Editing a minibinder against phosphopantetheine adenylyltransferase

The target was phosphopantetheine adenylyltransferase from Chromobacterium violaceum.

Target sequence: MKRAVYAGSFDPVTNGHLWMIREAVELFDELIVAVGVNPDKHCTFSVDERVALLREVTSGFSKLRVDVFENQFLVNYAQSVGANYIVRGIRTASDYEYERTMRYINSDLHPDITTLFLLPPREYAEVSSTMVKGLIGPRGWEGVIRQYLPEPVYRKMLSMYSEQ

Starting binder sequence: DEDEELIKRLKRLLSDLAYLVDIYKEAEEDGDDDMADYVQEGIQYAFALIMKLAKKLKKSNPEEAKEIIKEAAKILGSDSGELVLDFMRNN

All the structures and binding effects described here were computed, not measured.

1. Our first candidate, the Leu49→Phe variant, was predicted to bind about as well as the starting design. On the binder's second helix, leucine had rested against the target's Leu109, and phenylalanine did the same. Either large hydrophobic side chain could apparently cover that spot. The starting design remained the current lead.

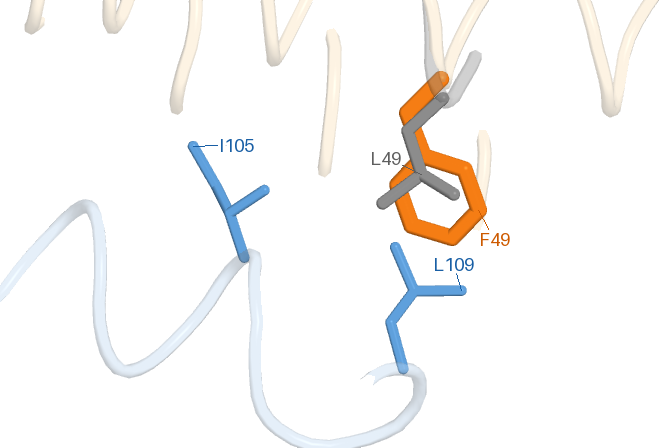
Leu49→Phe beside the target's Ile105 and Leu109, with the old side chain in gray, the new one in orange and target residues in blue. Throughout, dashed lines are the polar contacts of just the one model drawn; only those that persist from model to model count as bonds in the text.

2. The Asp16→Gly change, on the first helix, seemed to hurt predicted binding. Aspartate had lain against the target's Thr101 and Ile105, whereas glycine only grazed Thr101. A backbone hydrogen bond from the binder's Gly42 to the target's Tyr98 also disappeared. Glycine has no side chain to pack with and tends to destabilize helices, and either could have mattered. We dropped the edit.

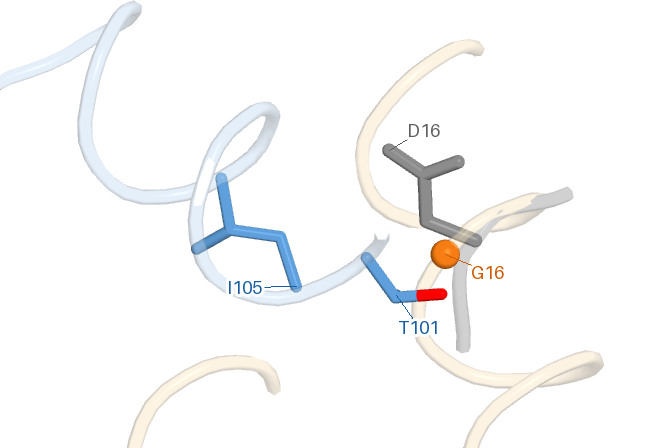
Asp16→Gly with the target's Thr101 and Ile105.

3. After Tyr45→Met, the binder was predicted to bind more tightly. From the second helix, tyrosine had touched the target's Phe73, Val75, Met102 and Ile105 and hydrogen-bonded to Asn106. Methionine gave up that bond, kept Phe73 and Ile105, and reached Leu109. Elsewhere, the binder's Tyr19 gained a hydrogen bond to the backbone of the target's Tyr98, while Leu13 and Asp16 left the target's Ile105. A slim, flexible chain may have fitted this largely hydrophobic patch more comfortably than a rigid ring. This candidate became the current lead.

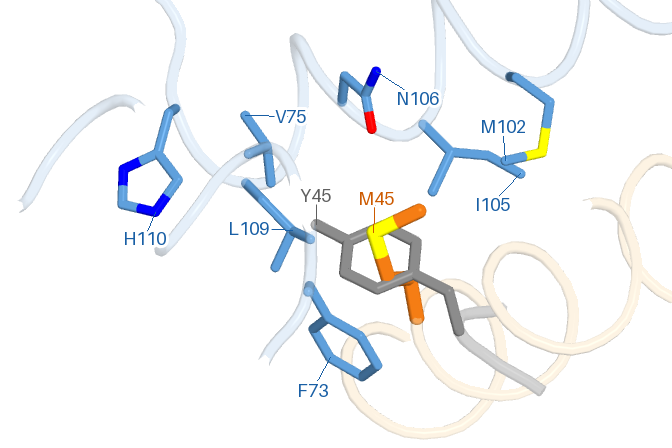
Tyr45→Met among the target's Phe73, Val75, Met102, Ile105, Asn106 and Leu109.

4. The Glu41→Tyr variant was expected to bind far worse than the current lead. Glutamate, on the second helix, had nestled against the target's Phe73 and Leu74 and hydrogen-bonded to the Leu74 backbone. Tyrosine lost all of this and met the target's Phe69 instead. A carboxylate is a good partner for an exposed backbone amide, and the bulky ring apparently could not take over that job. We discarded it.

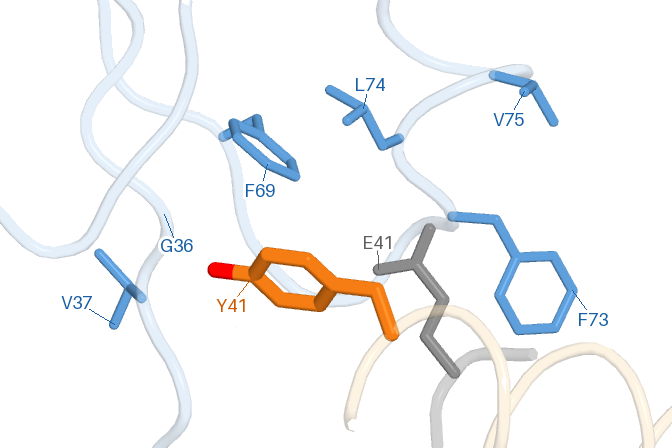
Glu41→Tyr near the target's Phe69, Phe73 and Leu74.

5. The Asp37→Val change seemed to do little to predicted binding. On the second helix, aspartate had made a hydrogen bond to Asn38 in a target loop. Valine could not make that bond, but it leaned on the target's Asn38 and Lys41. Either the bond was worth little or the new packing made up for it. The current lead stayed.

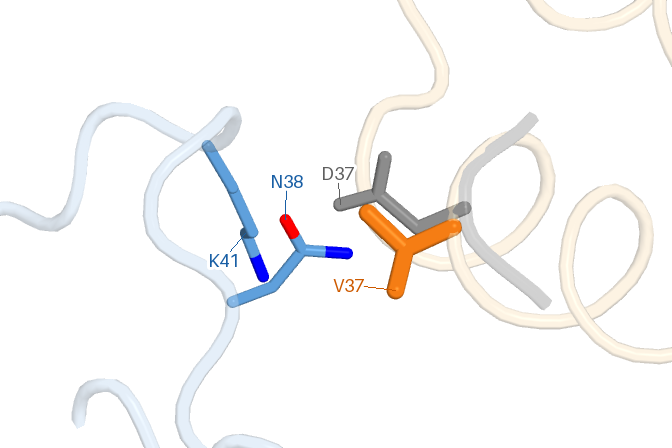
Asp37→Val with the target's Asn38 and Lys41.

6. After Met45→Phe, the binder was predicted to bind more loosely. Phenylalanine kept methionine's contacts with the target's Phe73, Ile105 and Leu109, and added Val75, Met102 and Asn106. Meanwhile, the binder's Tyr19 lost its hold on the target's Tyr98. Notice that touching more residues did not make a better design. This ring had no hydroxyl, which suggested that the difficulty lay in aromatic bulk or shape. We kept methionine.

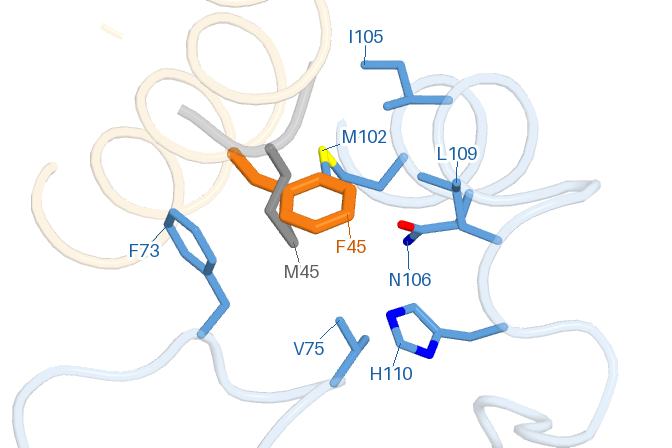
Met45→Phe among the target's Phe73, Val75, Met102, Ile105, Asn106 and Leu109.

7. The Ile23→Val variant was predicted to bind the target better. In the current lead, this first-helix isoleucine had no stable contact with the target, yet the smaller valine settled against the target's Tyr98. The binder's Tyr38 shifted too, leaving the target's Arg88 and Tyr98 and gaining a hydrogen bond to Asn106, while the binder's Asp34 lost a salt bridge to the target's Lys41. Removing one carbon may have let the helices seat more closely around the Tyr98 ring. This candidate, carrying Met45 and Val23, became the current lead.

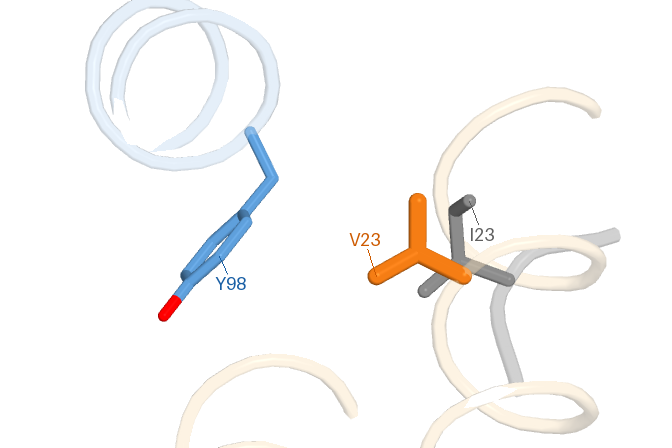
Ile23→Val beside the target's Tyr98.

8. The Leu49→Ala change seemed to hurt predicted binding badly. Leucine had covered the target's Asp108 and Leu109, and alanine reached only Leu109. Farther away, the binder's Leu20 came off the target's Met102, and Val23 came off Tyr98. Since phenylalanine had been tolerated here, the likely requirement was hydrophobic bulk, which a lone methyl group could not supply. Leucine stayed.

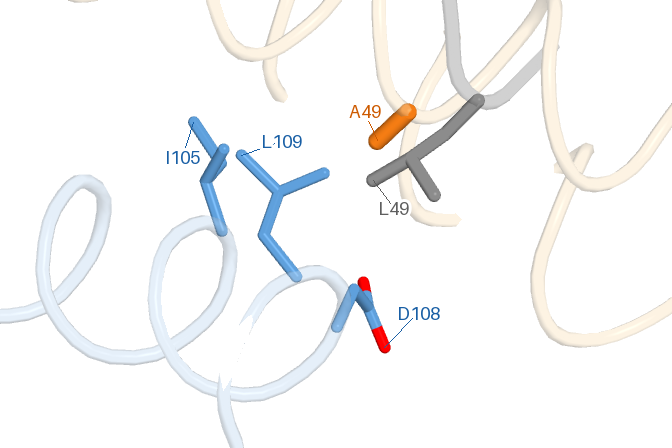
Leu49→Ala with the target's Ile105, Asp108 and Leu109.

9. After Met45→Tyr, which restored the original residue, the binder was expected to bind much more loosely. Like phenylalanine, tyrosine added the target's Val75, Met102 and Asn106 to methionine's contacts, and this time it made no hydrogen bond to Asn106. The binder's Val23 lost the target's Tyr98, and Leu20 lost Thr101. Both aromatic residues had now fared worse than methionine, perhaps because a ring here disturbed the seating of the first helix. We kept the current lead.

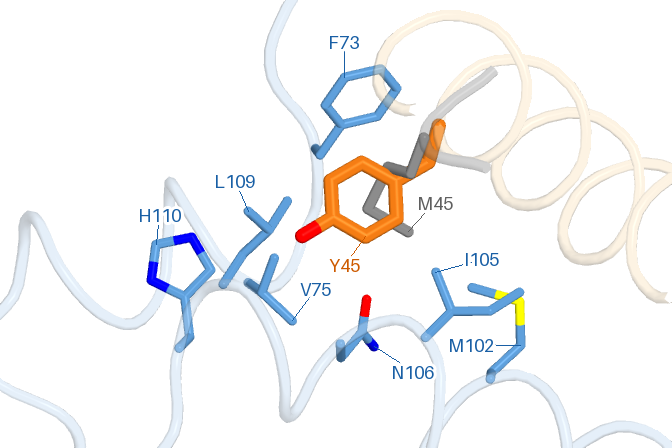
Met45→Tyr among the target's Phe73, Val75, Met102, Ile105, Asn106 and Leu109.

10. The Glu41→Leu variant was predicted to bind far worse. Leucine scarcely reached the target's Phe73, where glutamate had packed, and its hydrocarbon side chain could not hydrogen-bond to the Leu74 backbone. Tyrosine and leucine differ considerably in size and shape, but both lost that bond and both fared poorly. This pointed to a polar anchor beside otherwise greasy target residues. Glutamate stayed.

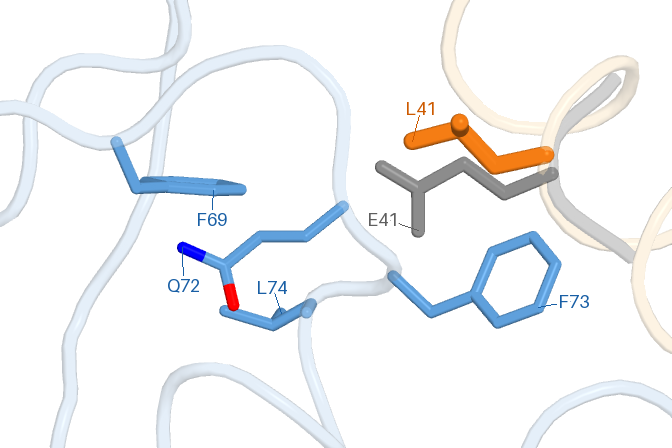
Glu41→Leu near the target's Gln72, Phe73 and Leu74.

11. The Arg9→Trp change seemed to leave predicted binding about where it was. This first-helix arginine had formed a salt bridge with the target's Asp108 in the starting design, but in the current lead it only brushed that residue. Tryptophan lay against Asp108 and hydrogen-bonded to it. The new contacts brought no clear benefit, possibly because they were at the fringe of the interface. We did not keep the edit.

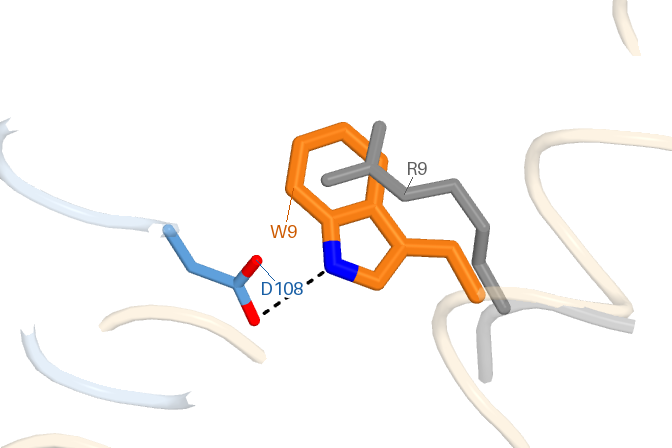
Arg9→Trp beside the target's Asp108.

12. After Asp37→Ser, the binder was expected to bind much as before. In the current lead, aspartate had a hydrogen bond to the target's Asn38 and a salt bridge to its Lys41. Serine kept only the hydrogen bond. Taken with the valine result, this suggested that neither interaction was essential, as often happens where water competes for polar groups. The current lead was unchanged.

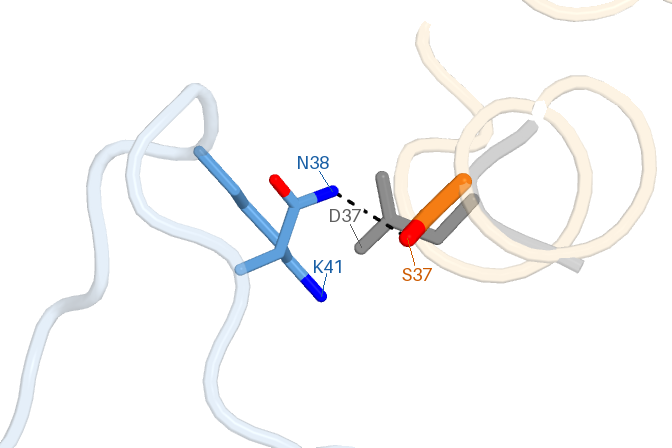
Asp37→Ser with the target's Asn38 and Lys41.

13. The Met35→Lys/Asp86→Glu variant was predicted to bind better. On the second helix, lysine lay against the target's Tyr98 as methionine had, something its long hydrocarbon stem allows. Position 86, on the fourth helix, had no lasting target contact with either residue. The contacts therefore did not explain the gain, and because the edits came together, we could not credit either alone. Both joined Met45 and Val23 in the current lead.

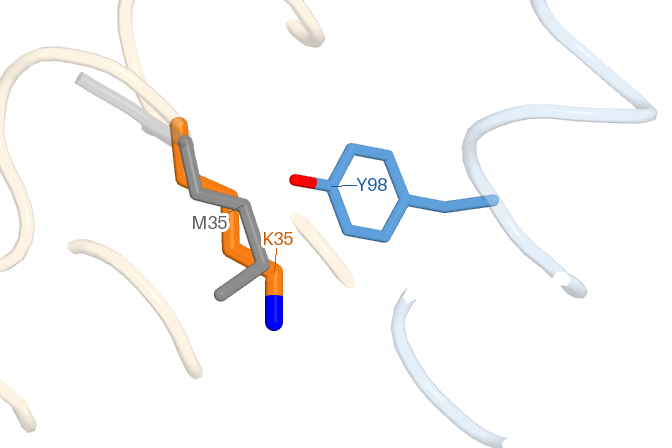
Met35→Lys beside the target's Tyr98.

14. The Asp16→Glu change seemed to make little difference to predicted binding. Glutamate kept the negative charge and rested on the target's Thr101, just as aspartate had. Compare the glycine result: removing the side chain had been costly, while lengthening it by one carbon was not. Maintaining the Thr101 contact may have been enough. We kept aspartate.

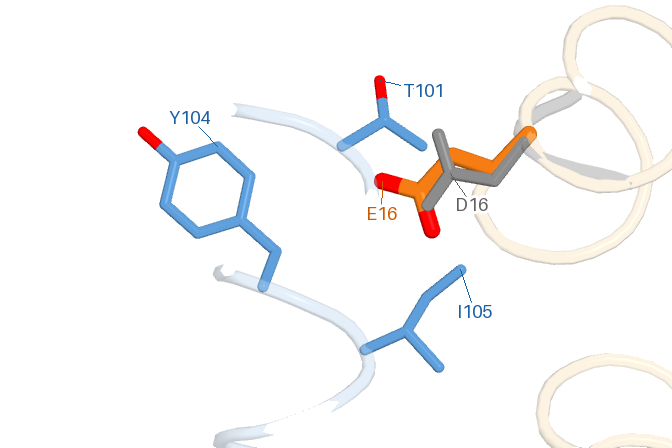
Asp16→Glu with the target's Thr101, Tyr104 and Ile105.

15. After Tyr19→Phe, the binder was predicted to bind about as tightly as before. From the first helix, both rings lay across the target's Glu97, Tyr98 and Thr101. Losing the hydroxyl removed the hydrogen bond to the Tyr98 backbone at no evident cost, so the ring's packing presumably mattered more than that bond. Tyrosine stayed in the current lead.

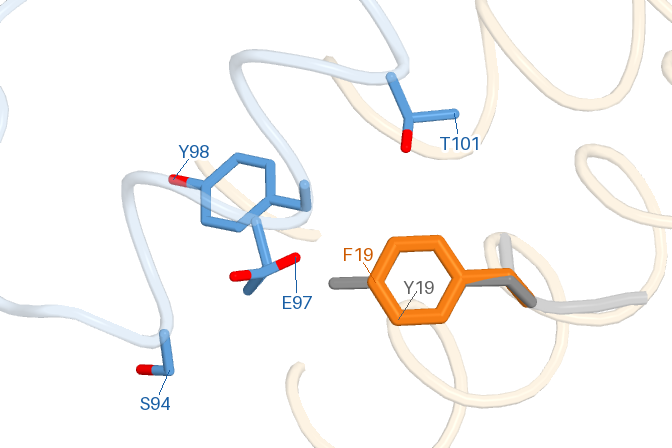
Tyr19→Phe with the target's Glu97, Tyr98 and Thr101.

16. The Glu2→Lys/Asp16→Glu variant was expected to bind about as well as the current lead. Position 2, at the start of the first helix, made no steady contact with the target under either charge, and Glu16 again rested on the target's Thr101. As Asp16→Glu alone had been neutral, the charge reversal appeared to add little. We kept neither edit.

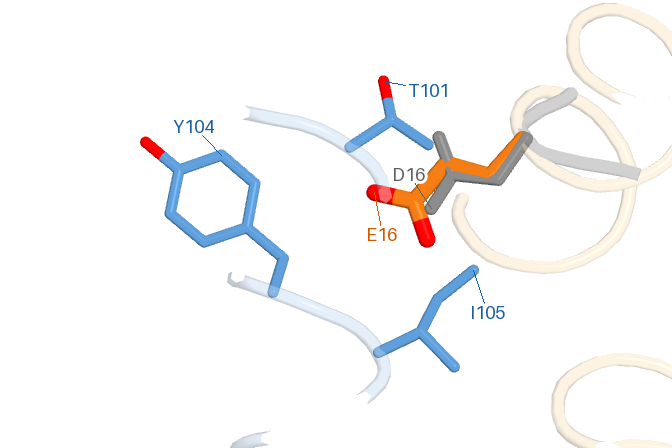
Asp16→Glu with the target's Thr101, Tyr104 and Ile105.

The best design overall was thus candidate 13, carrying Ile23→Val/Met35→Lys/Tyr45→Met/Asp86→Glu. It was predicted to bind far better than the starting design, and its interface was modelled with confidence.

Final binder sequence: DEDEELIKRLKRLLSDLAYLVDVYKEAEEDGDDDKADYVQEGIQMAFALIMKLAKKLKKSNPEEAKEIIKEAAKILGSDSGELVLEFMRNN

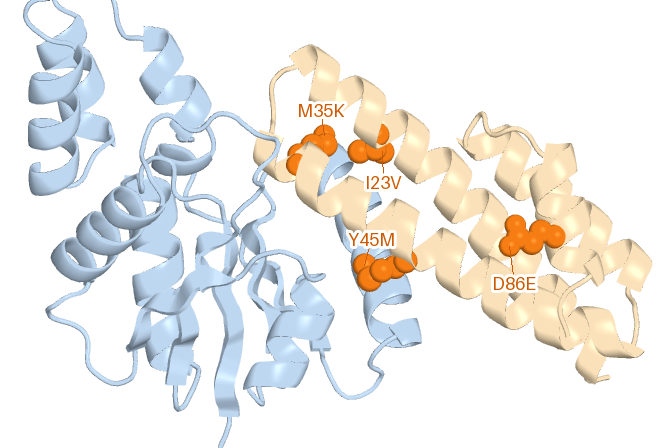
The whole final complex, with the target in pale blue, the binder in pale orange and the side chains that differ from the start as orange spheres.

So what did this target want? On the binder's second helix, the predictions favored flexible methionine at position 45, against the target's Phe73, Ile105 and Leu109, and a large hydrophobic residue at 49, over Leu109. They favored glutamate at 41, hydrogen-bonded to the target's Leu74 backbone. On the first helix, they preferred valine to isoleucine at 23, against the target's Tyr98, and accepted either tyrosine or phenylalanine at 19 and either acidic residue at 16, both by the target's Thr101.

The binder's Leu20, Asp34, Tyr38 and Val39 also lined the final interface but were never edited, so their requirements remained unknown. Lys35 and Glu86 were favored only as a pair, and positions 9 and 37 tolerated the replacements tried. The predictions argued against tyrosine or phenylalanine at 45, alanine at 49, glycine at 16, and replacements that gave up the hydrogen bond at 41. Overall, they favored side chains that fitted their site over those that merely touched more of the target.